The target is the ribosomal silencing factor RsfS from Bacillota.

Target sequence: MWMSELLQVVVNAVDDKKANQILVLDMHEVNPWIDYFVVCDAQSLRQVHAIADNAVEQAEKAGFYVDHVEGGEESDWLLVDCGSVVVHVFSADARQVYQLERLWADKIVKR

Starting minibinder sequence: HKKVVKIKKEDLTRKRFRKILEEGFKEVIIETDDGATATIKSDGKIVMKRGDQTVEMKADPKHPSAVFYLIFSFLNQPQ

This is the structural model for those sequences.
């Protein structure tokens, strides 16, 4: 799929930085402008930021627009908004607190 | 002077949501016609209700797009 190009770039970028438990949520039914959430976690804040930074870098290198990043330097949750794909990078602890994928467990892409 | 802001989901936009956060609030209540609600407290607590499901979480106001996407997508879920 053509939408899978951006998705593939982002998933590869977070995987390259050893993100844990990478999940893709198909948001087409519940969101008019976002096609996918990508949810992952890492063990340290440094790794959380490295994952988010690589997602930005690889998306831009592939020619996609990155609209913005949310979260500060000390944040344990970073959001990378690539338009139709939004990446959520958590610390392991923050992922358990927010549990975003549980809200949309039926949207998890099965392969 | 803090306000309780009530708004219907169909009237909510990214621009309006951002403006509400910038102006400050005691509480924001977002409602759907089928009775689902999302409530944002001034301390960052989010309470979302749909049918007999209640979801409580905390979000930092420094993530306005994350908060908006999460709430909007929850309220848009099919019943």
């Amino acid at each position: 799929m053509w939408m899978s190009e951006l998705l593939q770039v982002v998933v590869n970028a977070v995987d390259d930085k050893k993100a844990n438990q990478i999940l893709v949520l198909d948001m087409h039914e519940v969101n008019p402008w976002i096609d996918y959430f990508v949810v992952c976690d890492a063990q340290s804040l440094r790794q959380v930021h490295a994952i988010a930074d690589n997602a930005v870098e690889q998306a831009e290198k592939a020619g996609f627009y990155v609209d913005h990043v949310e979260g500060g330097e000390e944040s344990d949750w970073l959001l990378v908004d690539c338009g139709s794909v939004v990446v959520h990078v958590f610390s392991a602890d923050a992922r358990q607190v927010y549990q975003l994928e549980r809200l949309w467990a039926d949207k998890i892409v099965k392969r | 002077h803090k306000k309780v802001v009530k708004i219907k989901k169909e009237d909510l936009t990214r621009k309006r949501f951002r403006k509400i956060l910038e102006e400050g609030f005691k509480e924001v209540i977002i409602e759907t016609d089928d009775g689902a609600t999302a409530t944002i407290k001034s301390d960052g607590k989010i309470v979302m209700k749909r049918g007999d499901q209640t979801v409580e979480m905390k979000a930092d106001p420094k993530h306005p797009s994350a908060v908006f996407y999460l709430i909007f997508s929850f309220l848009n879920q099919p019943q």

Every structure and effect described here comes from a computed prediction of the interface, not from measurement.

## Trial 1: H63 and S65

The binder receives H63→F in a loop and S65→N in helix 2. Neither old residue has assignable contacts, because the starting design cannot be placed reliably on RsfS. Predicted binding is essentially unchanged, and the start remains the running best. F63 lies against target E70 and G71, while N65 hydrogen-bonds to target H68 and, through the backbone, E70. These contacts do not explain why nothing is gained.

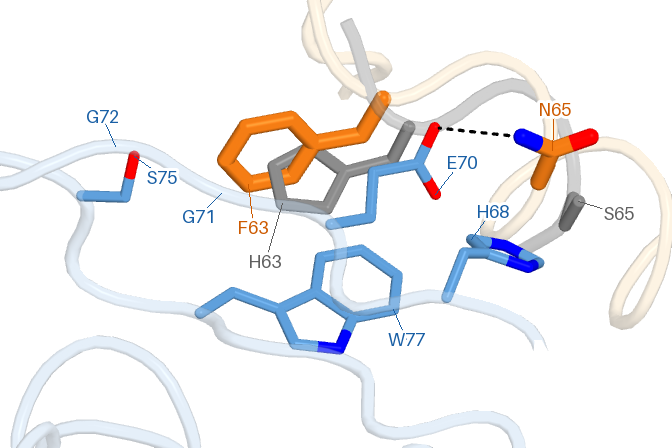
H63→F and S65→N, with old side chains gray, new ones orange, and target residues including H68, E70 and G71 blue. Only one of the repeated predictions is pictured each time, with dashes for its possible hydrogen bonds; the text counts only contacts that most of the models share.

## Trial 2: H63 and S73

H63→D makes the binder's loop more acidic, and S73→L adds a hydrophobic side chain to helix 2. The old residues' partners are unknown. The pair is predicted to leave binding about the same, and the binder's placement stays uncertain.

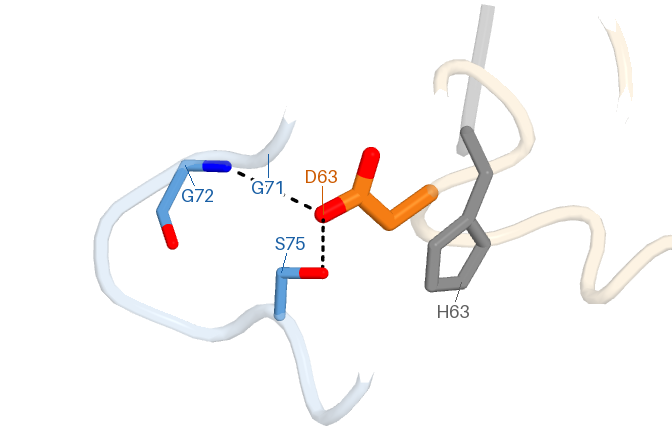
H63→D near target G71, G72 and S75, with the old binder laid onto the new pose.

## Trial 3: V55 and S73

V55→A trims a side chain in binder strand 5, while S73→Q lengthens one in helix 2, again at sites without established contacts. Predicted binding hardly moves. No dependable arrangement emerges in which to judge either replacement.

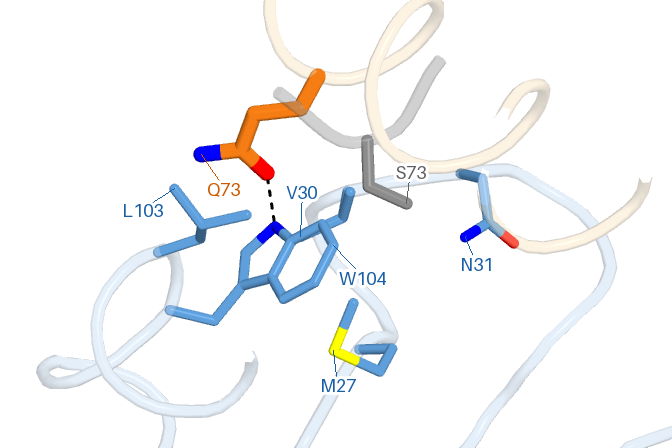
S73→Q beside target V30, N31 and W104.

## Trial 4: R14 and Y69

R14→Y removes a positive charge from binder helix 1, and Y69→R adds one to helix 2. Neither original has a defined partner. The exchange is predicted to diminish binding. No contacts can be assigned, so the loss of a useful charge or ring is only a possibility.

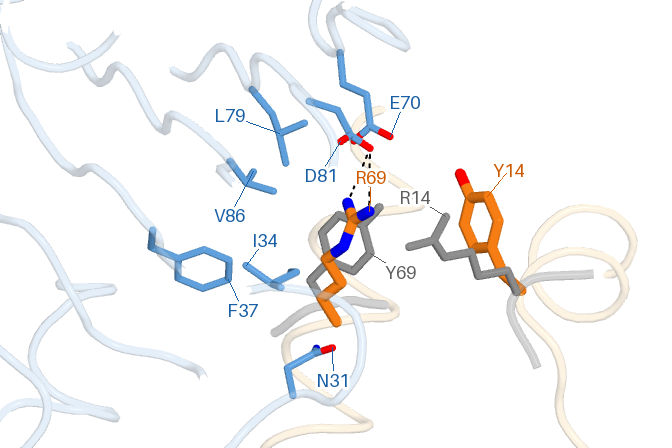
R14→Y and Y69→R with target I34, L79, D81 and V86.

## Trial 5: S65 and Y69

S65→A and Y69→P alter two residues of binder helix 2 whose contacts are unresolved. Together they are expected to diminish binding. The complex remains ill defined, but proline lacks a backbone amide hydrogen and may disrupt the helix.

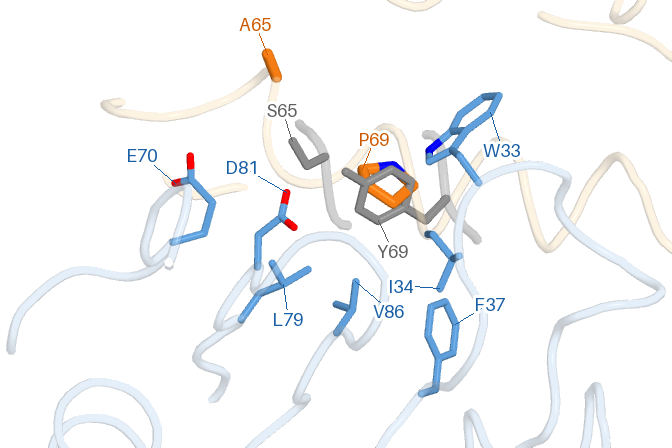
S65→A and Y69→P near target W33, E70, L79 and D81.

## Trial 6: A66 and F72

Within binder helix 2, A66→E introduces a charge and F72→M trades a ring for a flexible chain. What the originals touch is uncertain. The prediction is for diminished binding, with no reliable placement. Reduced hydrophobic character along the helix is one possible cause.

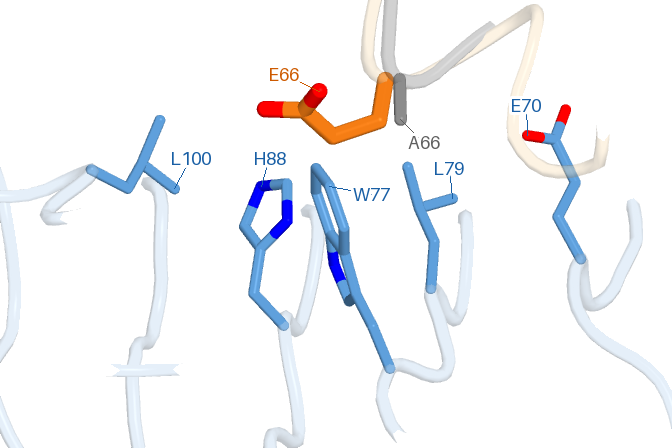
A66→E among target E70, W77, L79 and H88.

## Trial 7: K62 and F68

K62→R keeps a positive charge in the binder's loop, while F68→D puts an acid in helix 2; neither site has known partners. These replacements are predicted to diminish binding. No contacts are available to explain this, although aspartate is a poor helix former and cannot mimic an aromatic ring.

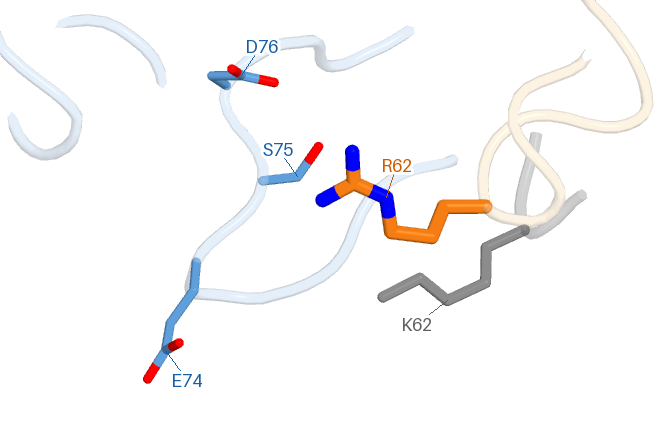
K62→R beside target E74, S75 and D76.

## Trial 8: S65 and F74

S65→H and F74→H place histidines at two sites in binder helix 2 with undetermined contacts. Modelled binding diminishes, and the geometry is too uncertain to show why. The starting design is still the running best.

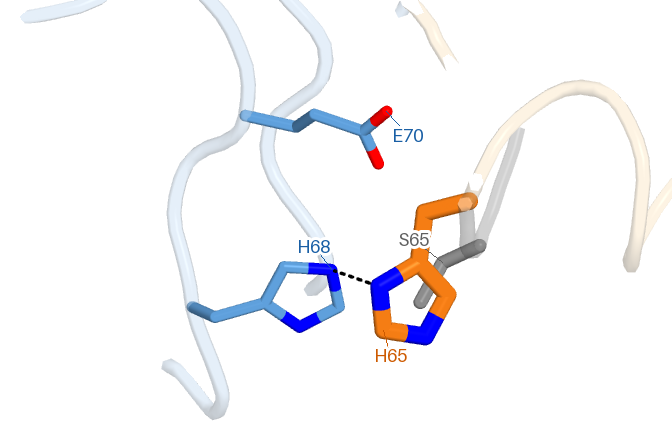
S65→H next to target H68 and E70.

## Trial 9: K62 and H63

K62→E reverses a charge in the binder's loop, and H63→L makes its neighbour aliphatic. Neither old residue has an identifiable partner. The pair is predicted to boost binding greatly, and both replacements enter the running best.

The binder now takes up a definite position. L63 rests against target E70, G71, W77 and L78, whereas E62 only grazes target E70 and G71. Leucine plausibly supplies a compact hydrophobic anchor beside the tryptophan, though the charge reversal may also contribute.

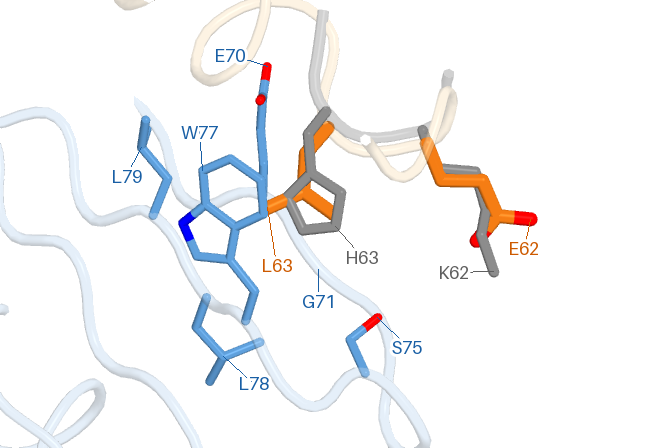
K62→E and H63→L with target E70, G71, W77 and L78.

## Trial 10: V55 and F72

V55→I enlarges a binder strand 5 residue that touches target L103, and F72→W enlarges a helix 2 ring lying on target P32 and W33. Binding is predicted to diminish. Those contacts persist and W72 also reaches target N31, but binder R14 loses its salt bridge to target D67, and binder S73 leaves target V30. The added bulk may shift the binder enough to disturb contacts elsewhere.

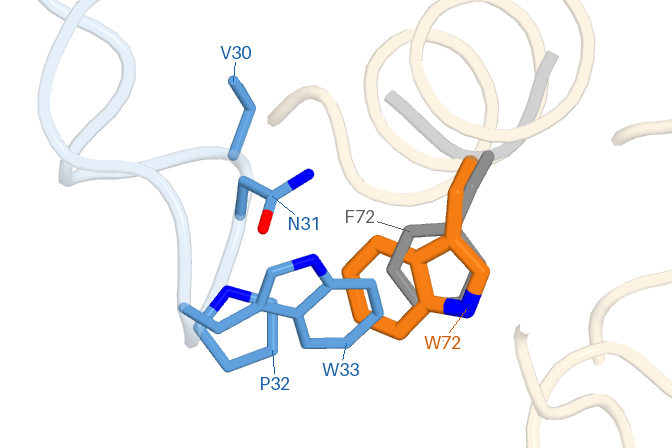
F72→W beside target N31, P32 and W33.

## Trial 11: D60 and L63

The binder's loop receives D60→N and L63→F. D60 only brushes target S75 and Y98, while L63 sits against target E70, G71, W77 and L78. Predicted binding diminishes sharply, and the binder no longer has a reliable position. A rigid ring may fit poorly where leucine sits, but the lost charge could matter too.

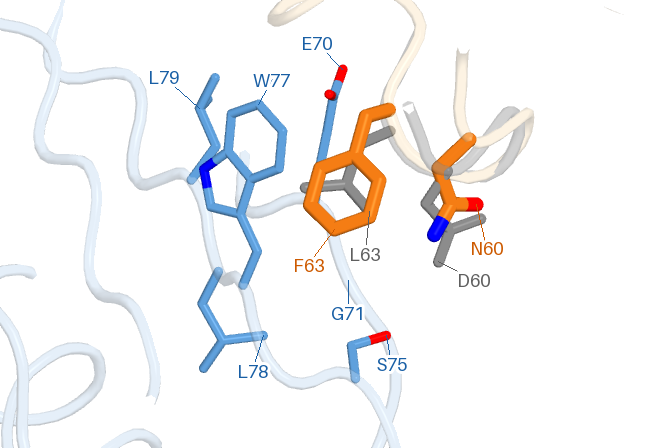
D60→N and L63→F near target E70, S75 and W77.

## Trial 12: M57 and L70

M57→L changes a binder strand 5 residue that skims target Y98. L70→F changes a helix 2 residue nestled against target W77, L100 and W104. The combination is expected to diminish binding.

L57 meets target Y98 more fully, and F70 touches target L100, L103 and W104 but not W77. Binder R14 and Y69 lose, respectively, their salt bridge to target D67 and packing against target D81. The ring may be too large to let the helix settle as before.

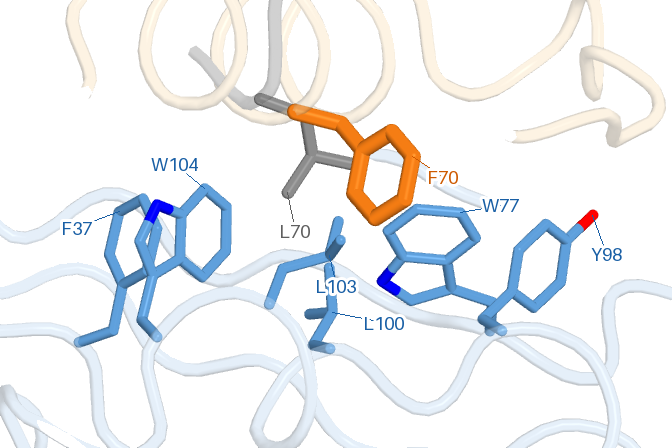
L70→F among target W77, L100, L103 and W104.

## Trial 13: A66 and L70

Binder helix 2 receives A66→I and L70→M. A66 lies against target W77 and L79 and makes a backbone hydrogen bond to target E70; L70 touches target W77, L100 and W104. The replacements are predicted to diminish binding greatly, leaving no trustworthy arrangement. With the backbone so close to the target, position 66 probably lacks room for isoleucine, although methionine's part cannot be separated.

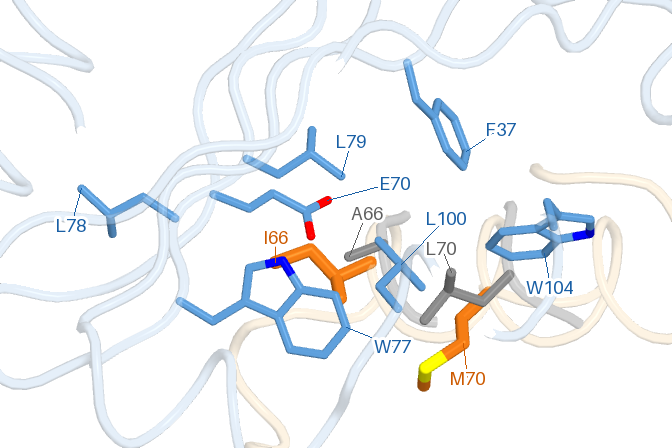
A66→I and L70→M with target E70, W77, L79 and L100.

## Trial 14: F68 and S73

F68→H alters a binder ring resting on target W33. Further along helix 2, S73→E replaces a serine that hydrogen-bonds to target N31 and touches target V30 and W104. Modelled binding is much diminished, and the placement becomes uncertain. Histidine may cover the tryptophan less well, and glutamate may force a charge into a largely nonpolar site.

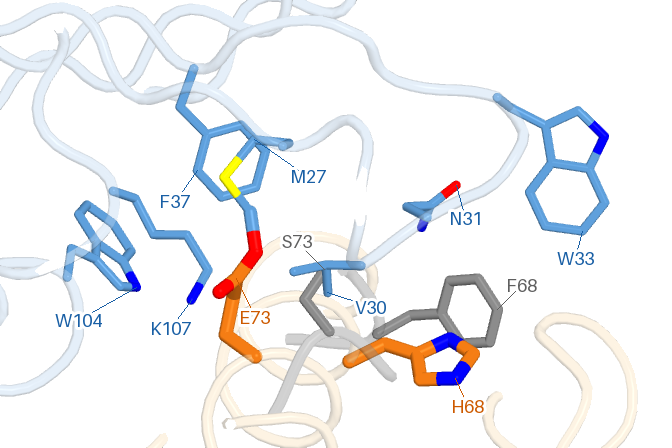
F68→H and S73→E near target V30, N31, W33 and W104.

## Trial 15: L63 and N76

L63→Y changes the binder's loop contact with target E70, G71, W77 and L78. N76→H changes a helix 2 residue that touches target V30 and hydrogen-bonds to its backbone. Binding is expected to diminish steeply, and no new contacts can be trusted. As in trial 11, an aromatic ring at position 63 is a suspect, but again it does not arrive alone.

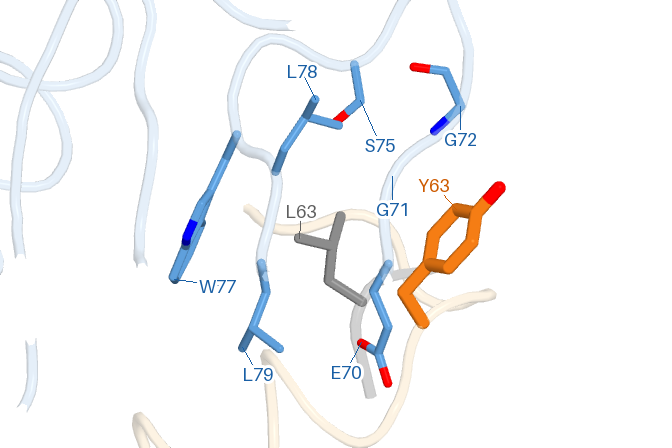
L63→Y beside target E70, G71, W77 and L78.

## Trial 16: F68 and S73

F68→E puts an acid at the binder's contact with target W33, while S73→T adds a methyl group beside target V30, N31 and W104. The pair is predicted to diminish binding severely, and the complex loses definition. Removing the aromatic contact is a plausible cause, though threonine's branch could also crowd its site or strain the helix.

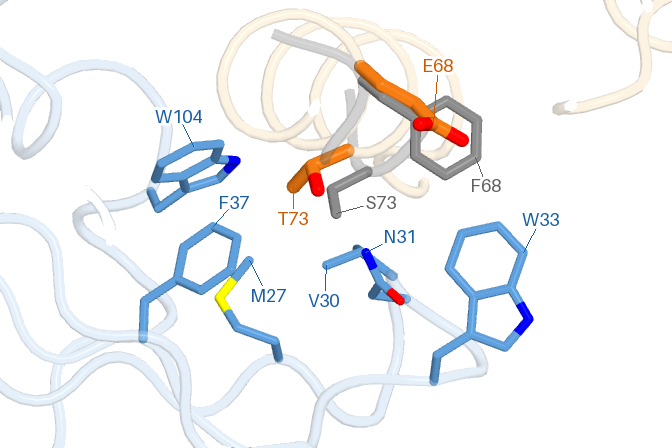
F68→E and S73→T with target V30, N31, W33 and W104.

## Trial 17: S65 and L70

Binder helix 2 receives S65→D and L70→I. S65 hydrogen-bonds to target H68 and E70, and L70 lies against target W77, L100 and W104. A large boost in binding is predicted, and both replacements join E62 and L63 in the running best.

D65 packs against target H68 and E70, keeping the hydrogen bond to the first and a backbone bond to the second, despite that glutamate's nearby negative charge. I70 retains leucine's partners. Elsewhere, binder M48 reaches target L103 and binder Q77 hydrogen-bonds to target W104, while binder S73 leaves target V30. Aspartate may stabilize the start of the helix, and isoleucine may seat it better, but neither can be credited alone.

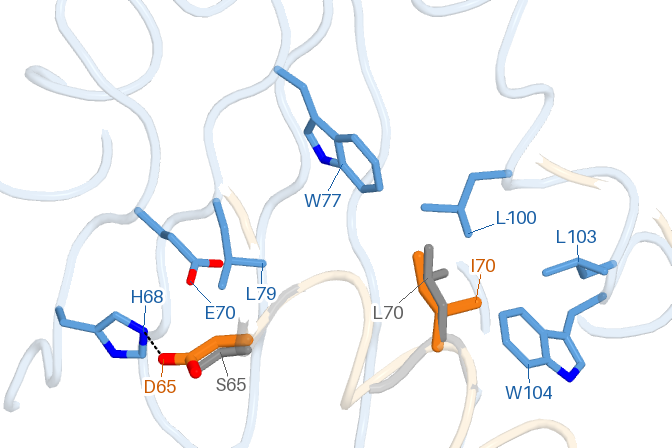
S65→D and L70→I among target H68, E70, W77, L100 and W104.

## Trial 18: A66 and N76

A66→S adds a hydroxyl where the binder meets target E70, W77 and L79. N76→Y replaces the binder residue bonded to the backbone of target V30. Predicted binding diminishes greatly.

S66 gains a hydrogen bond to target E70 but loses target L79, and Y76 trades target V30 for N31 and P32. Binder R14, M57 and F72 gain contacts, while binder L63, P64 and Y69 part from target G71, E70 and W33, respectively. The new interactions apparently cannot repay the lost packing and the bond to target V30.

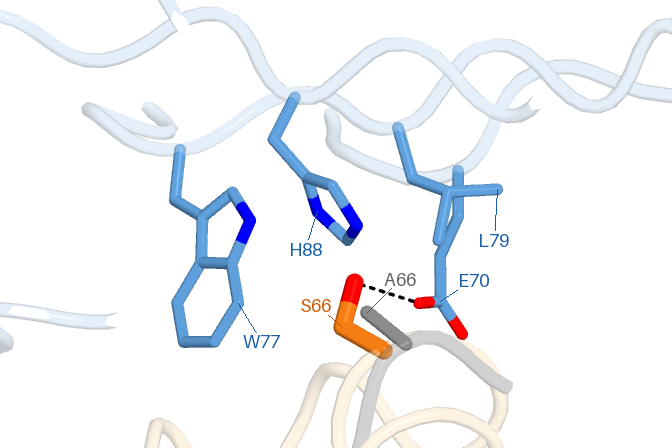
A66→S beside target E70, W77, L79 and H88.

## Trial 19: K58 and A59

K58→P replaces a binder strand 5 residue lying on target Y98, and A59→V enlarges the adjoining loop residue, which just reaches the same tyrosine. The pair is predicted to boost binding and is carried into the running best.

P58 covers target V97 as well as Y98, while V59 lightly touches target W77 and Y98. Binder M57 gains contact with target L103, and binder L63 leaves target G71. Proline may stiffen this segment in a shape that suits the target's nonpolar helix surface, though valine may share the credit.

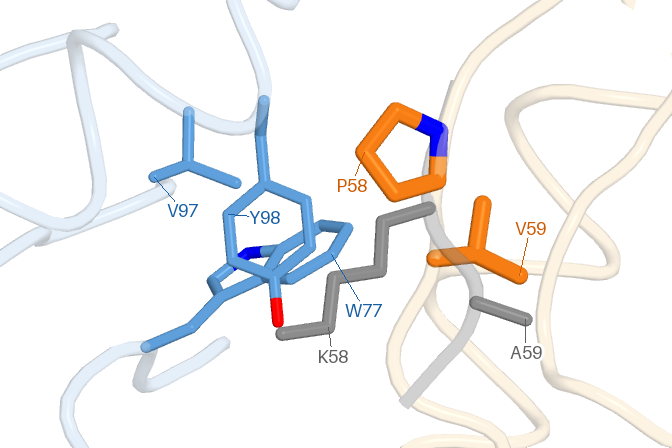
K58→P and A59→V near target W77, V97 and Y98.

## What the predictions favor

The best design overall carries K58→P, A59→V, K62→E, H63→L, S65→D and L70→I, which together are predicted to boost binding greatly over the start.

Final sequence: HKKVVKIKKEDLTRKRFRKILEEGFKEVIIETDDGATATIKSDGKIVMKRGDQTVEMPVDPELPDAVFYIIFSFLNQPQ

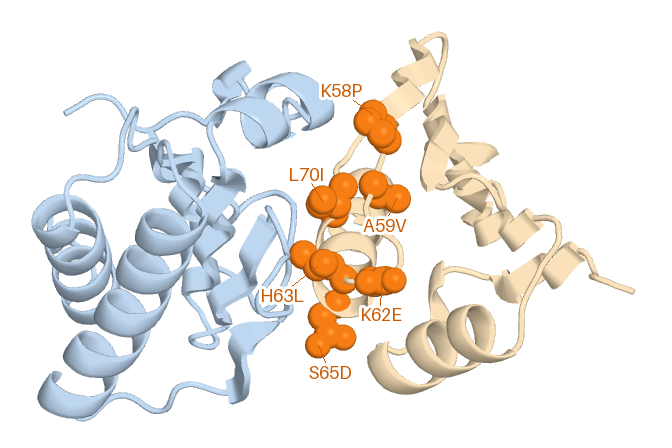
The whole final complex, with the target pale blue, the binder pale orange, and side chains that differ from the start as orange spheres.

The predictions favor a binder helix with a closely fitted hydrophobic face. Small A66 meets target W77 and L79, flanked by aliphatic L63 and I70, which share that tryptophan. Aromatic F68, Y69 and F72 gather around target W33, with Y69 also reaching target I34, L79 and V86. On the binder's strands, M48, V55 and M57 cover target L103, and P58 rests on target V97 and Y98.

Polar contacts complete the modelled interface. Binder R14 forms salt bridges with target D67 and D81. Hydrogen bonds join binder D65 to target H68, Y69 to target D81, S73 to target N31, N76 to the backbone of target V30, and Q77 to target W104.

On the binder, the predictions argue against aromatic rings at 63 or 70, larger or polar residues at 66, polar substitutes at 68, and replacing Y69, F72 or N76. Because every trial pairs two replacements, these preferences are inferences. Overall, they favor side chains that preserve the fit of the whole helix over those that add a local contact at the expense of others.